# An antibody against molybdopterin-guanine dinucleotide biosynthesis protein B

The target is molybdopterin-guanine dinucleotide biosynthesis protein B from Alphaproteobacteria. The site spans two loops and the helices and strands beside them, mixing basic side chains with hydrophobic ones. The binder is an antibody Fv. Every structure and outcome here is a computed prediction, and none has been measured.

Target sequence: MKIFGITGWSGSGKTTLMVKLLEDLIKRGFKVSTIKHTHHSVDVDRPGKDSFEHRHAGAHEVMLTGAKRWALMRELRGSQEPDMQTLLDRMEFVDIVLVEGFKRYLHPKLEIFRPKIGKPMIAAKDKTIVAIATDEQALPQINLPVLDIDNVPMITEFVISHLGFNKRGSSDTT

Starting antibody: VH: QVQLQQSGAELMKPGASVKISCKATGYSFDYYLIEWVKQRPGHGLEWIGEIIFGYGRTHYNEKFKGKATFTADKSSNTAYMQLSSLTSEDSAVYYCARTDSGSSYGMKYWGQGTSVTVSS VL: DIKMTQSPSSMYASLGERVTITCKASQDIDDYLNWFQQKPGKSPKTLIYRASYLADGVPSRFSGSGSGQDYSLTISSLEYEDMGIYYCLQYDGYTNTFGSGTKLEIK

Predicted complex (target, then binder):
Amino acid sequence: MKIFGITGWSGSGKTTLMVKLLEDLIKRGFKVSTIKHTHHSVDVDRPGKDSFEHRHAGAHEVMLTGAKRWALMRELRGSQEPDMQTLLDRMEFVDIVLVEGFKRYLHPKLEIFRPKIGKPMIAAKDKTIVAIATDEQALPQINLPVLDIDNVPMITEFVISHLGFNKRGSSDTT
Amino acid sequence: QVQLQQSGAELMKPGASVKISCKATGYSFDYYLIEWVKQRPGHGLEWIGEIIFGYGRTHYNEKFKGKATFTADKSSNTAYMQLSSLTSEDSAVYYCARTDSGSSYGMKYWGQGTSVTVSS
Amino acid sequence: DIKMTQSPSSMYASLGERVTITCKASQDIDDYLNWFQQKPGKSPKTLIYRASYLADGVPSRFSGSGSGQDYSLTISSLEYEDMGIYYCLQYDGYTNTFGSGTKLEIK
Repeated sequence: MKIFGITGWSGSGKTTLMVKLLEDLIKRGFKVSTIKHTHHSVDVDRPGKDSFEHRHAGAHEVMLTGAKRWALMRELRGSQEPDMQTLLDRMEFVDIVLVEGFKRYLHPKLEIFRPKIGKPMIAAKDKTIVAIATDEQALPQINLPVLDIDNVPMITEFVISHLGFNKRGSSDTT
Repeated sequence: QVQLQQSGAELMKPGASVKISCKATGYSFDYYLIEWVKQRPGHGLEWIGEIIFGYGRTHYNEKFKGKATFTADKSSNTAYMQLSSLTSEDSAVYYCARTDSGSSYGMKYWGQGTSVTVSS
Repeated sequence: DIKMTQSPSSMYASLGERVTITCKASQDIDDYLNWFQQKPGKSPKTLIYRASYLADGVPSRFSGSGSGQDYSLTISSLEYEDMGIYYCLQYDGYTNTFGSGTKLEIK
């Protein structure tokens, strides 16, 4: 399965683009899953729920399952965070995994750059950025592909091509 | 456990080209960095550049642009460095080193080194 | 380009002494700094990564400290097996830069 990242400063529209890209990829027949890495403490359940009570009683993992979906929660309790491969090994095989976060990982990423946010372009220091999606018509002195953030089909085509899903001899650079 | 095996020592004439290989074995993600490092006596360790294995993006120390060229063969899990227009200043031991994806642990694994000697 | 100034270039120390080697970067490198040990005829071996984290299998007498532009490697009690050449490496962003090295010898 192939991995592709979406990155950008807070307020750049990462979640909006992630959802639109996911929808477009699915419409094109790709099986797609997502991973989101966060630096904040995250509770996926609430006090009073059975899973919360099991977790706080010291369970290493809690499996919550039902007719429509299931979830596995693991408490790290100070242990090292799992790397991306460990998380991928827990996931069912799909064509594409879209990743939000994991900024230090070497998978290829698209940066959403909106100059109005007033933050520097991440690609200036992040060598894994392979393209910029922006609301500007041109970004001079950029050696990367620049995509219209509002043209989701073009962004989808870039991702598919970059990951090699249009495999004819010319797209396979070994 | 990741191991890096480099190709053997090379005796070369001035003006020739040489290609050094670095084969990774063991568990690996689809993406990792292969770094190339030069060591001449008296100069210590010198970074030549890197290639992101997986999609082939390269970055070179300016000093080595035009001297070194990096390639990779994904099917054999092997990275290559070609040195062109060899001179006596290219006589050195050349190392490859690997940085894993997501690791803040740069150059975690090192190859054994490849000695290149340039003489007429 | 980020310059790395490593000192001293060489030193002598006695068994059991505390040894400190320093590296200064020409700009803030956000703790993206490694320390390596190299023995004659061998590949470099990572001792410390990300300025302060001890690499697997490295004795606890080795430690790294510092931040921003200024970093140090400390050997709390020198042992015979610690002789060799020590290098720092900055790896922030697009480029990597080694320090010039410190040759450590035992009196």

Numbering is sequential along each chain. Antibody residues are marked VH or VL, and unmarked residues belong to the target. Each mutant is made from the running best and compared with it.

## CDR-L3 and CDR-H1

What happens with VH Tyr31Phe/Tyr32Phe together with VL Tyr94His? The predicted effect is strongly negative, and the mutant cannot be placed reliably on the target. VH Tyr31 had rested against Ile3, Leu106, His107 and Pro108, VH Tyr32 had grazed Leu106, and VL Tyr94 had lain along Ala123 to Lys127. With all three changed, the loss cannot be assigned to one.

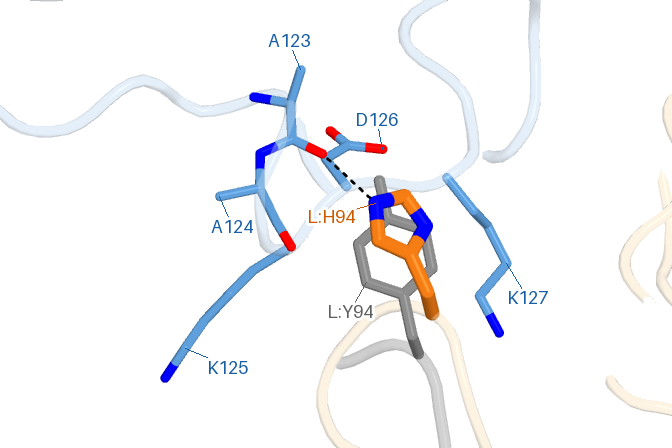
VL Tyr94His beside Ala123 to Lys127, with the old side chain gray, the new one orange and target residues blue. In every panel, a dashed line is a polar contact in that particular model; the text counts only contacts that most of the models share.

What does VL Tyr94Ser do alone? The modelled interaction gets weaker. Tyrosine hydrogen-bonds to the Ala123 backbone and covers Ala124 through Lys127, while serine only brushes Ala124 and Lys125. It keeps a hydroxyl but seems too short to use it here.

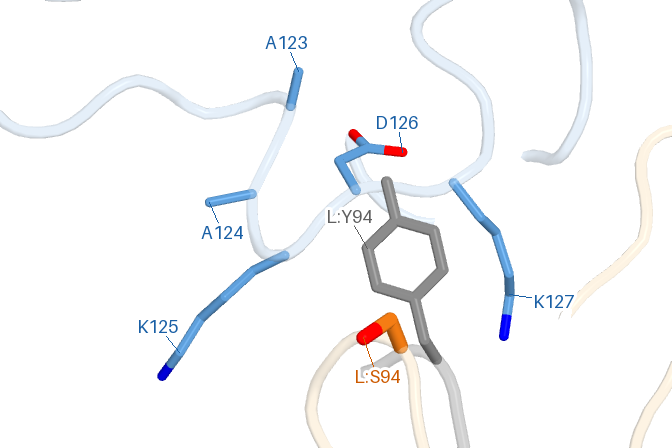
VL Tyr94Ser with Ala123 to Lys127.

And VL Tyr94His by itself? Predicted affinity is essentially unchanged, so the starting design remains the running best. Histidine hydrogen-bonds to the backbones of Ala123 and Ala124 and leans on Lys127, while VH Tyr55 gains contact with His107. A polar ring apparently suffices, which points the first mutant's loss toward the phenylalanines or the combination.

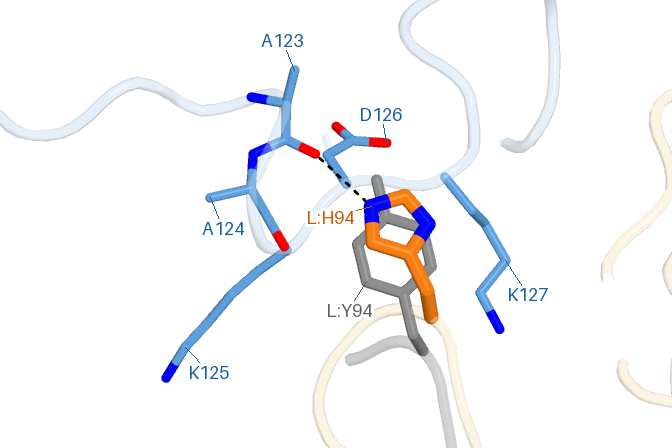
VL Tyr94His with Ala123 to Lys127.

Does a hydroxyl matter in VH Phe29Tyr? This mutation is expected to enhance affinity, and it joins the running best. Both rings lie against Gln85 on a target helix, so the contacts do not explain the gain. A more polar ring may simply suit that neighbour.

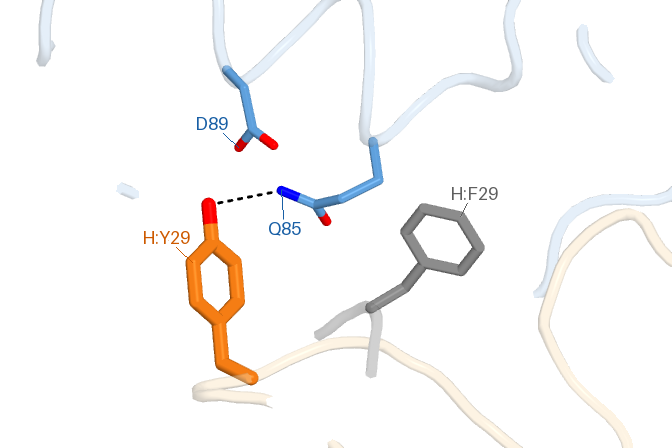
VH Phe29Tyr near Gln85 and Asp89, with the old binder laid onto the new pose.

## The VH loops and the surface around Leu106

How does VH Tyr31Gly/Leu33Lys/Gly102Ala fare? The modelled interaction gets much weaker, with no dependable pose. Glycine removes the ring that covered Leu106 to Pro108. Lysine brings a positive charge to where VH Leu33 touched Leu106 and Lys127, and alanine restricts a backbone that hydrogen-bonded to Arg104. Any of these could contribute.

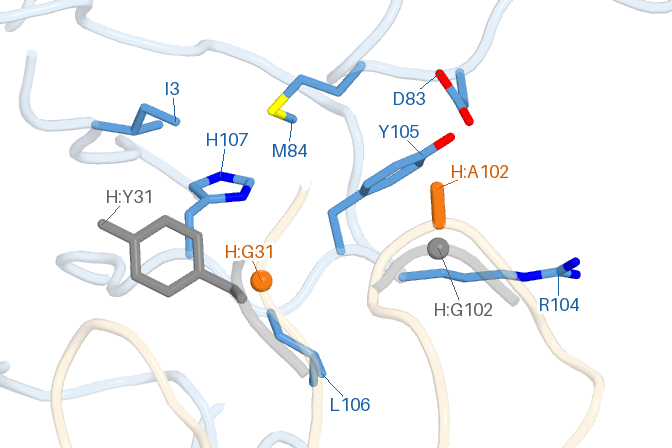
VH Gly102Ala and Tyr31Gly near Ile3 and Arg104 to His107, with the mutant laid onto the earlier pose.

What about VH Tyr31Pro/Glu50Phe/Ile52Leu? Affinity is expected to fall sharply, and the docking becomes uncertain. Proline replaces the same ring, and phenylalanine cannot make the salt bridge from VH Glu50 to Lys127. VH Ile52 had only skimmed Leu106, Lys127 and Thr128, so its change looks the mildest, though that is untested.

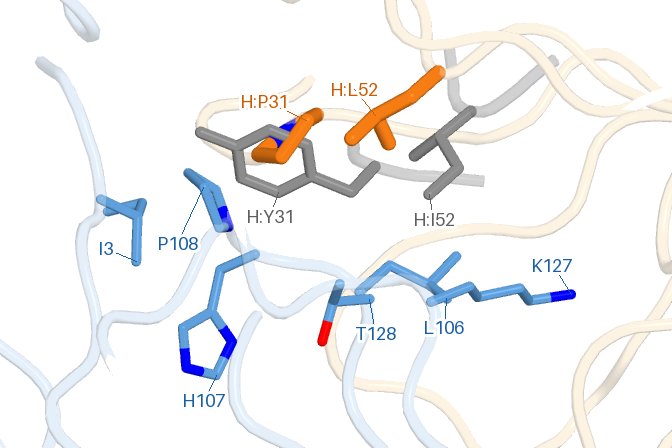
VH Tyr31Pro and Ile52Leu near Leu106 to Pro108, Lys127 and Thr128.

Where does VH Tyr31Leu/Tyr32Leu/Arg57Trp lead? Its predicted effect is strongly negative, with no trustworthy arrangement of the complex. The leucines stay hydrophobic but lose the flat rings near Leu106. Tryptophan is probably a poor substitute for VH Arg57, whose flexible side chain hydrogen-bonded to the backbones of Lys127 and Ile129.

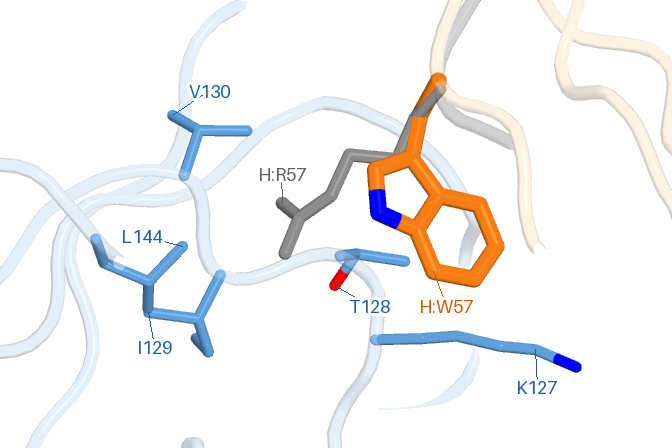
VH Arg57Trp near Lys127 to Val130 and Leu144, with the mutant laid onto the earlier pose.

What if the only mutation is VH Tyr31Arg? The modelled interaction gets far weaker, and no clear pose emerges. Here one change is enough. The patch formed by Leu106, His107 and Pro108 appears to suit tyrosine's ring much better than a flexible, charged chain.

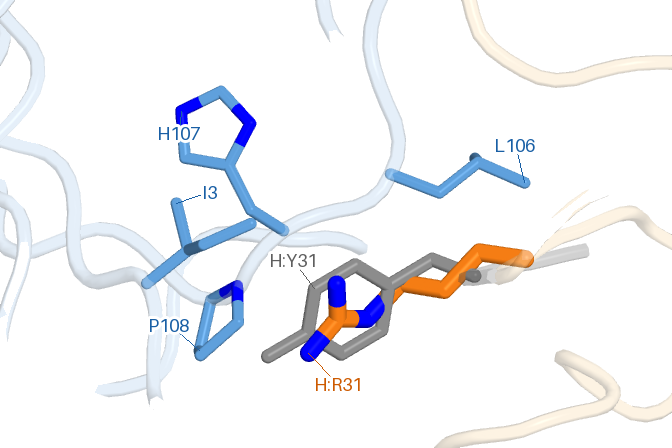
VH Tyr31Arg with Ile3, Leu106, His107 and Pro108.

## Around Arg104, Lys125 and Lys127

What follows from VH Ile52Arg with VL Asp92Ser/Gly93Lys? The set is expected to reduce affinity greatly, leaving the pose unresolved. Serine gives up the salt bridge from VL Asp92 to Lys125, and the other two mutations add positive charges at positions that grazed Lys127. Repulsion is a plausible, unproven cause.

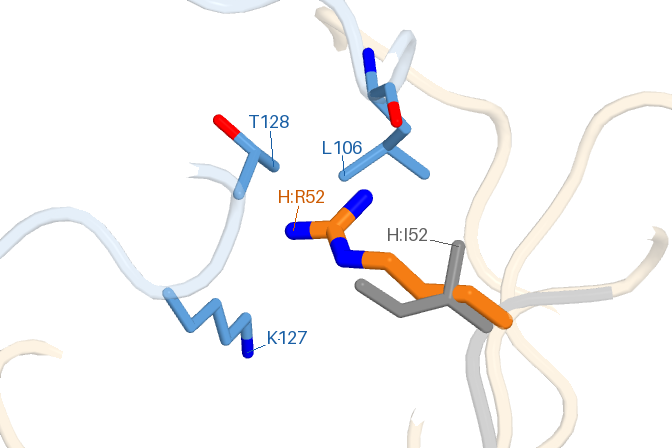
VH Ile52Arg near Leu106, Lys127 and Thr128, with the mutant laid onto the earlier pose.

How does CDR-H3 respond to VH Gly102Thr? The predicted effect is negative. Threonine reaches Tyr105 but loses glycine's backbone hydrogen bond with Arg104. VH Ser101 now bonds to Leu106 through its own backbone instead of its side chain, and VH Leu33 leaves Lys127. The new packing seems not to repay these shifts.

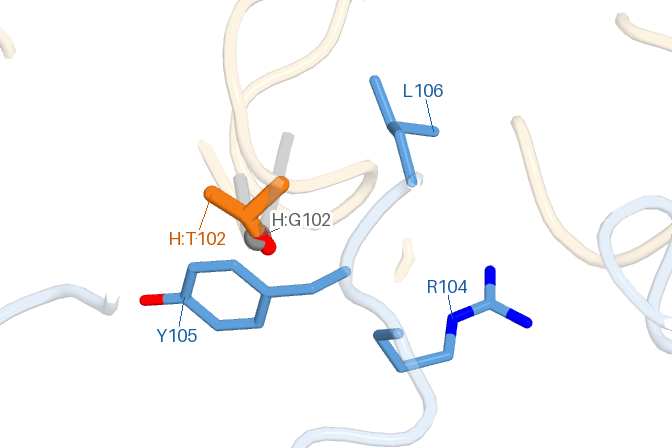
VH Gly102Thr with Arg104, Tyr105 and Leu106.

What comes of VH Tyr31Ile/Tyr55Phe/Arg57Ser? Predicted affinity drops steeply, and the antibody has no settled position. Besides losing the VH Tyr31 ring, the mutant lacks the hydroxyl with which VH Tyr55 bonded to the Leu106 backbone. Serine is also probably too short to reach the backbones of Lys127 and Ile129.

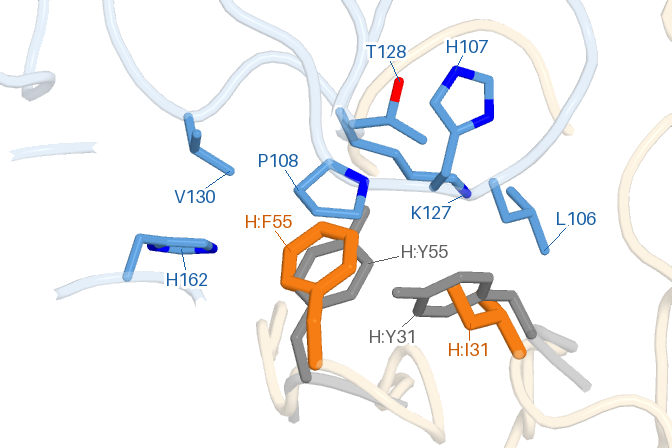
VH Tyr55Phe and Tyr31Ile near Leu106 to Pro108, Val130 and His162.

And VH Ile52Thr/Ser101Ile with VL Tyr94Ser? The modelled interaction gets much weaker, again without a credible pose. VL Tyr94Ser was less damaging in the starting design, so the other mutations probably add to the cost. Isoleucine lacks the hydroxyl that linked VH Ser101 to the Leu106 backbone, and threonine puts a polar group near Lys127.

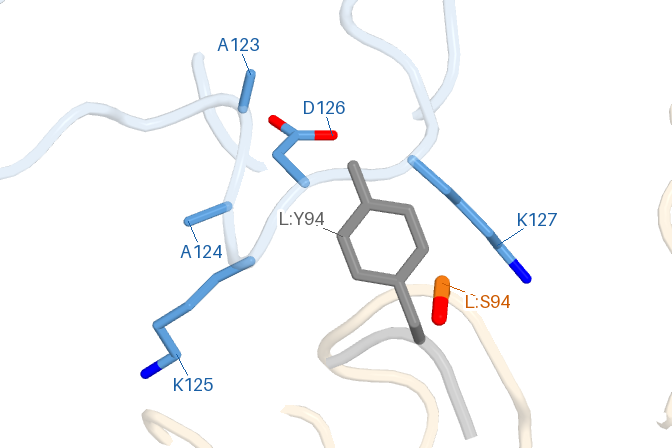
VL Tyr94Ser beside Ala123 to Lys127.

## CDR-H3 and the other VH loops

What does VH Asp30Ile/Gly102Thr/Ser103Gln do? The predicted effect is positive, and all three mutations enter the running best. VH Gln103, replacing a serine with no lasting contact, makes a backbone hydrogen bond with Arg104, rests on Leu106 and hydrogen-bonds to Asp126. VH Thr102 lies against Arg104 and Tyr105. VH Ser101 shifts from Leu106 to Tyr105, and VL Tyr94 no longer packs against Asp126.

Why might the same threonine fare differently now? Its neighbour may supply the backbone bond it gave up. Still, VH Asp30Ile could contribute too, although neither residue there touches the target steadily.

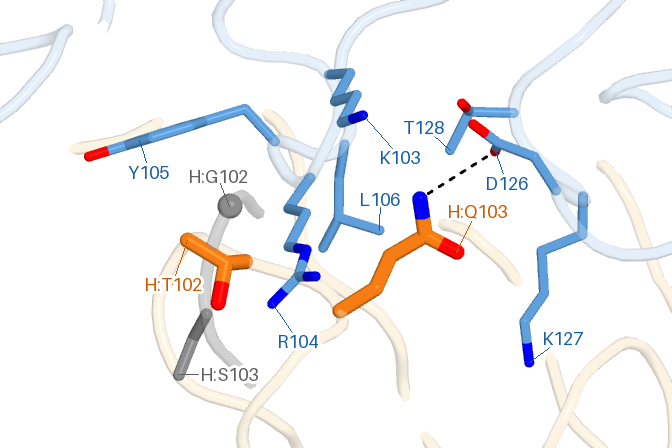
VH Ser103Gln and Gly102Thr near Arg104 to Leu106 and Asp126, with the old binder laid onto the new pose.

What about VH Thr102Pro? It is expected to reduce affinity. Proline keeps contact with Tyr105 but loses Arg104, and VH Gln103 loses its bond to Asp126. The rigid ring may hold the loop in a less suitable shape.

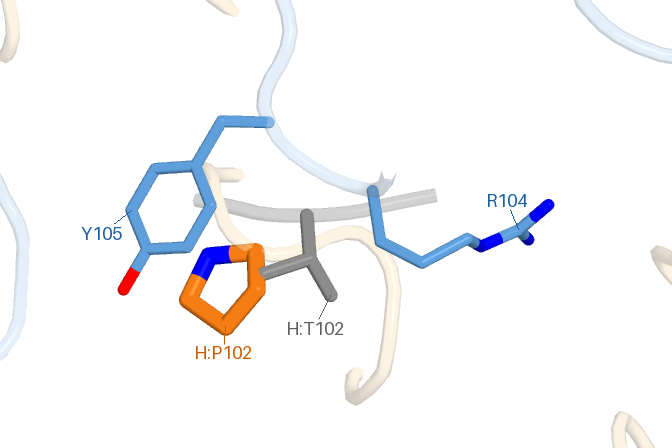
VH Thr102Pro with Arg104 and Tyr105.

How does VH Tyr29Gln/Ile52Glu/Thr102Ser compare? The modelled interaction gets weaker. VH Gln29 only grazes Gln85, where tyrosine had covered Gln85 and Tyr105. VH Glu52 hardly meets Lys127 despite its opposite charge, VH Ser102 keeps only Tyr105, and VH Tyr31 leaves its patch. New polar links, including a salt bridge from VL Asp92 to Arg104, apparently do not offset the lost packing.

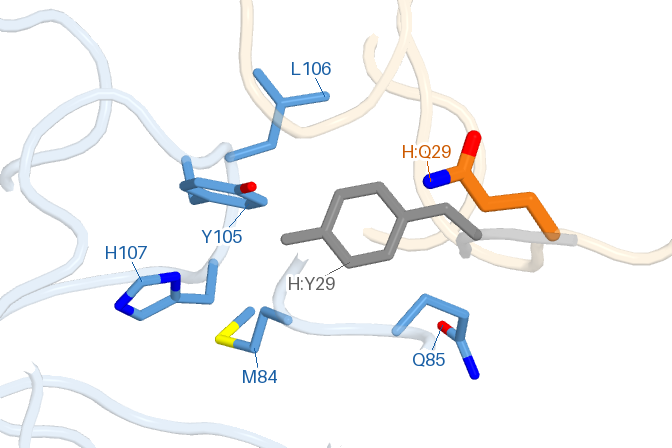
VH Tyr29Gln near Met84, Gln85 and Tyr105 to His107.

What is the result of VH Tyr27Val/Ser28Ala/Ser104Asp? It is expected to enhance affinity, and this mutant becomes the running best. VH Ser104 only brushed Arg104, whereas aspartate packs against it and forms a salt bridge. VH position 27 stays out of steady contact, and VH position 28 still just grazes Gln85. The new charge pair is the likeliest explanation, though it is not tested alone.

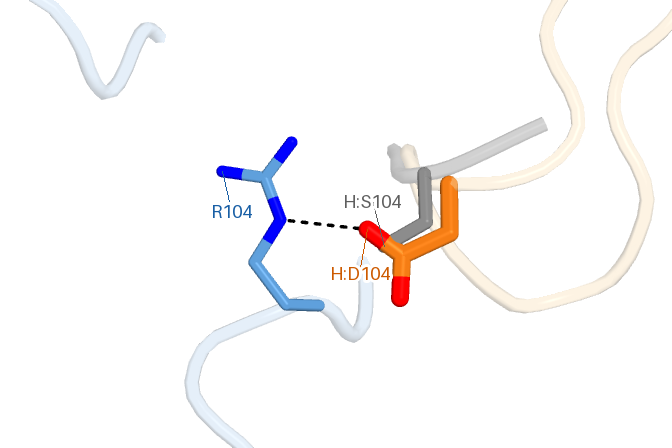
VH Ser104Asp with Arg104.

What does VH Ile52Gln bring? The predicted effect is strongly negative. Glutamine trades isoleucine's packing on Lys127 for a hydrogen bond to its backbone, and VH Ser101 and VH Thr102 gain backbone-directed bonds too. However, VH Tyr29 leaves Tyr105, VH Leu33 leaves Lys127, and VH Tyr55 loses its bond to Leu106. Isoleucine may help keep these neighbours seated.

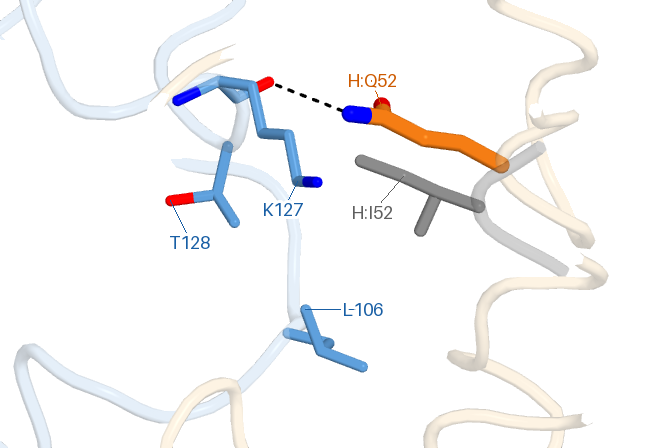
VH Ile52Gln with Leu106, Lys127 and Thr128.

## The complex and its site

The best design overall carries VH Tyr27Val/Ser28Ala/Phe29Tyr/Asp30Ile/Gly102Thr/Ser103Gln/Ser104Asp, with VL unchanged. Its modelled interaction is far stronger than the starting one, and its interface is predicted with confidence.

Final antibody: VH: QVQLQQSGAELMKPGASVKISCKATGVAYIYYLIEWVKQRPGHGLEWIGEIIFGYGRTHYNEKFKGKATFTADKSSNTAYMQLSSLTSEDSAVYYCARTDSTQDYGMKYWGQGTSVTVSS VL: DIKMTQSPSSMYASLGERVTITCKASQDIDDYLNWFQQKPGKSPKTLIYRASYLADGVPSRFSGSGSGQDYSLTISSLEYEDMGIYYCLQYDGYTNTFGSGTKLEIK

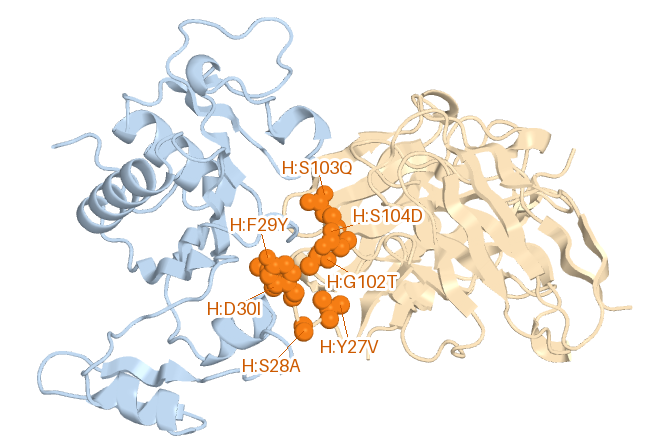
The whole final complex, with the target pale blue, the binder pale orange and side chains that differ from the start as orange spheres.

So what does this target want? The predictions favor tyrosines around Leu106, His107 and Pro108. VH Tyr31 covers that patch, and every mutant replacing it loses its pose, although only arginine is tested alone. VH Tyr55 adds a bond to the Leu106 backbone, while VH Tyr29 spans Met84, Gln85 and Tyr105 and hydrogen-bonds to His107.

The favored design also answers the site's positive charges with acids: VH Glu50 for Lys127, VL Asp92 for Lys125 and VH Asp104 for Arg104. Hydrophobic VH Leu33 and VH Ile52 flank Lys127, and VH Arg57 reaches the nearby backbone. VL position 94 suits a hydrogen-bonding ring, either tyrosine or histidine, and VH Thr102 is favored in the company of VH Gln103.

The predictions argue against serine at VL 94, proline at VH 102 and glutamine at VH 52. Less directly, they discourage new positive charges beside the target's lysines, and trading established packing for extra polar contacts.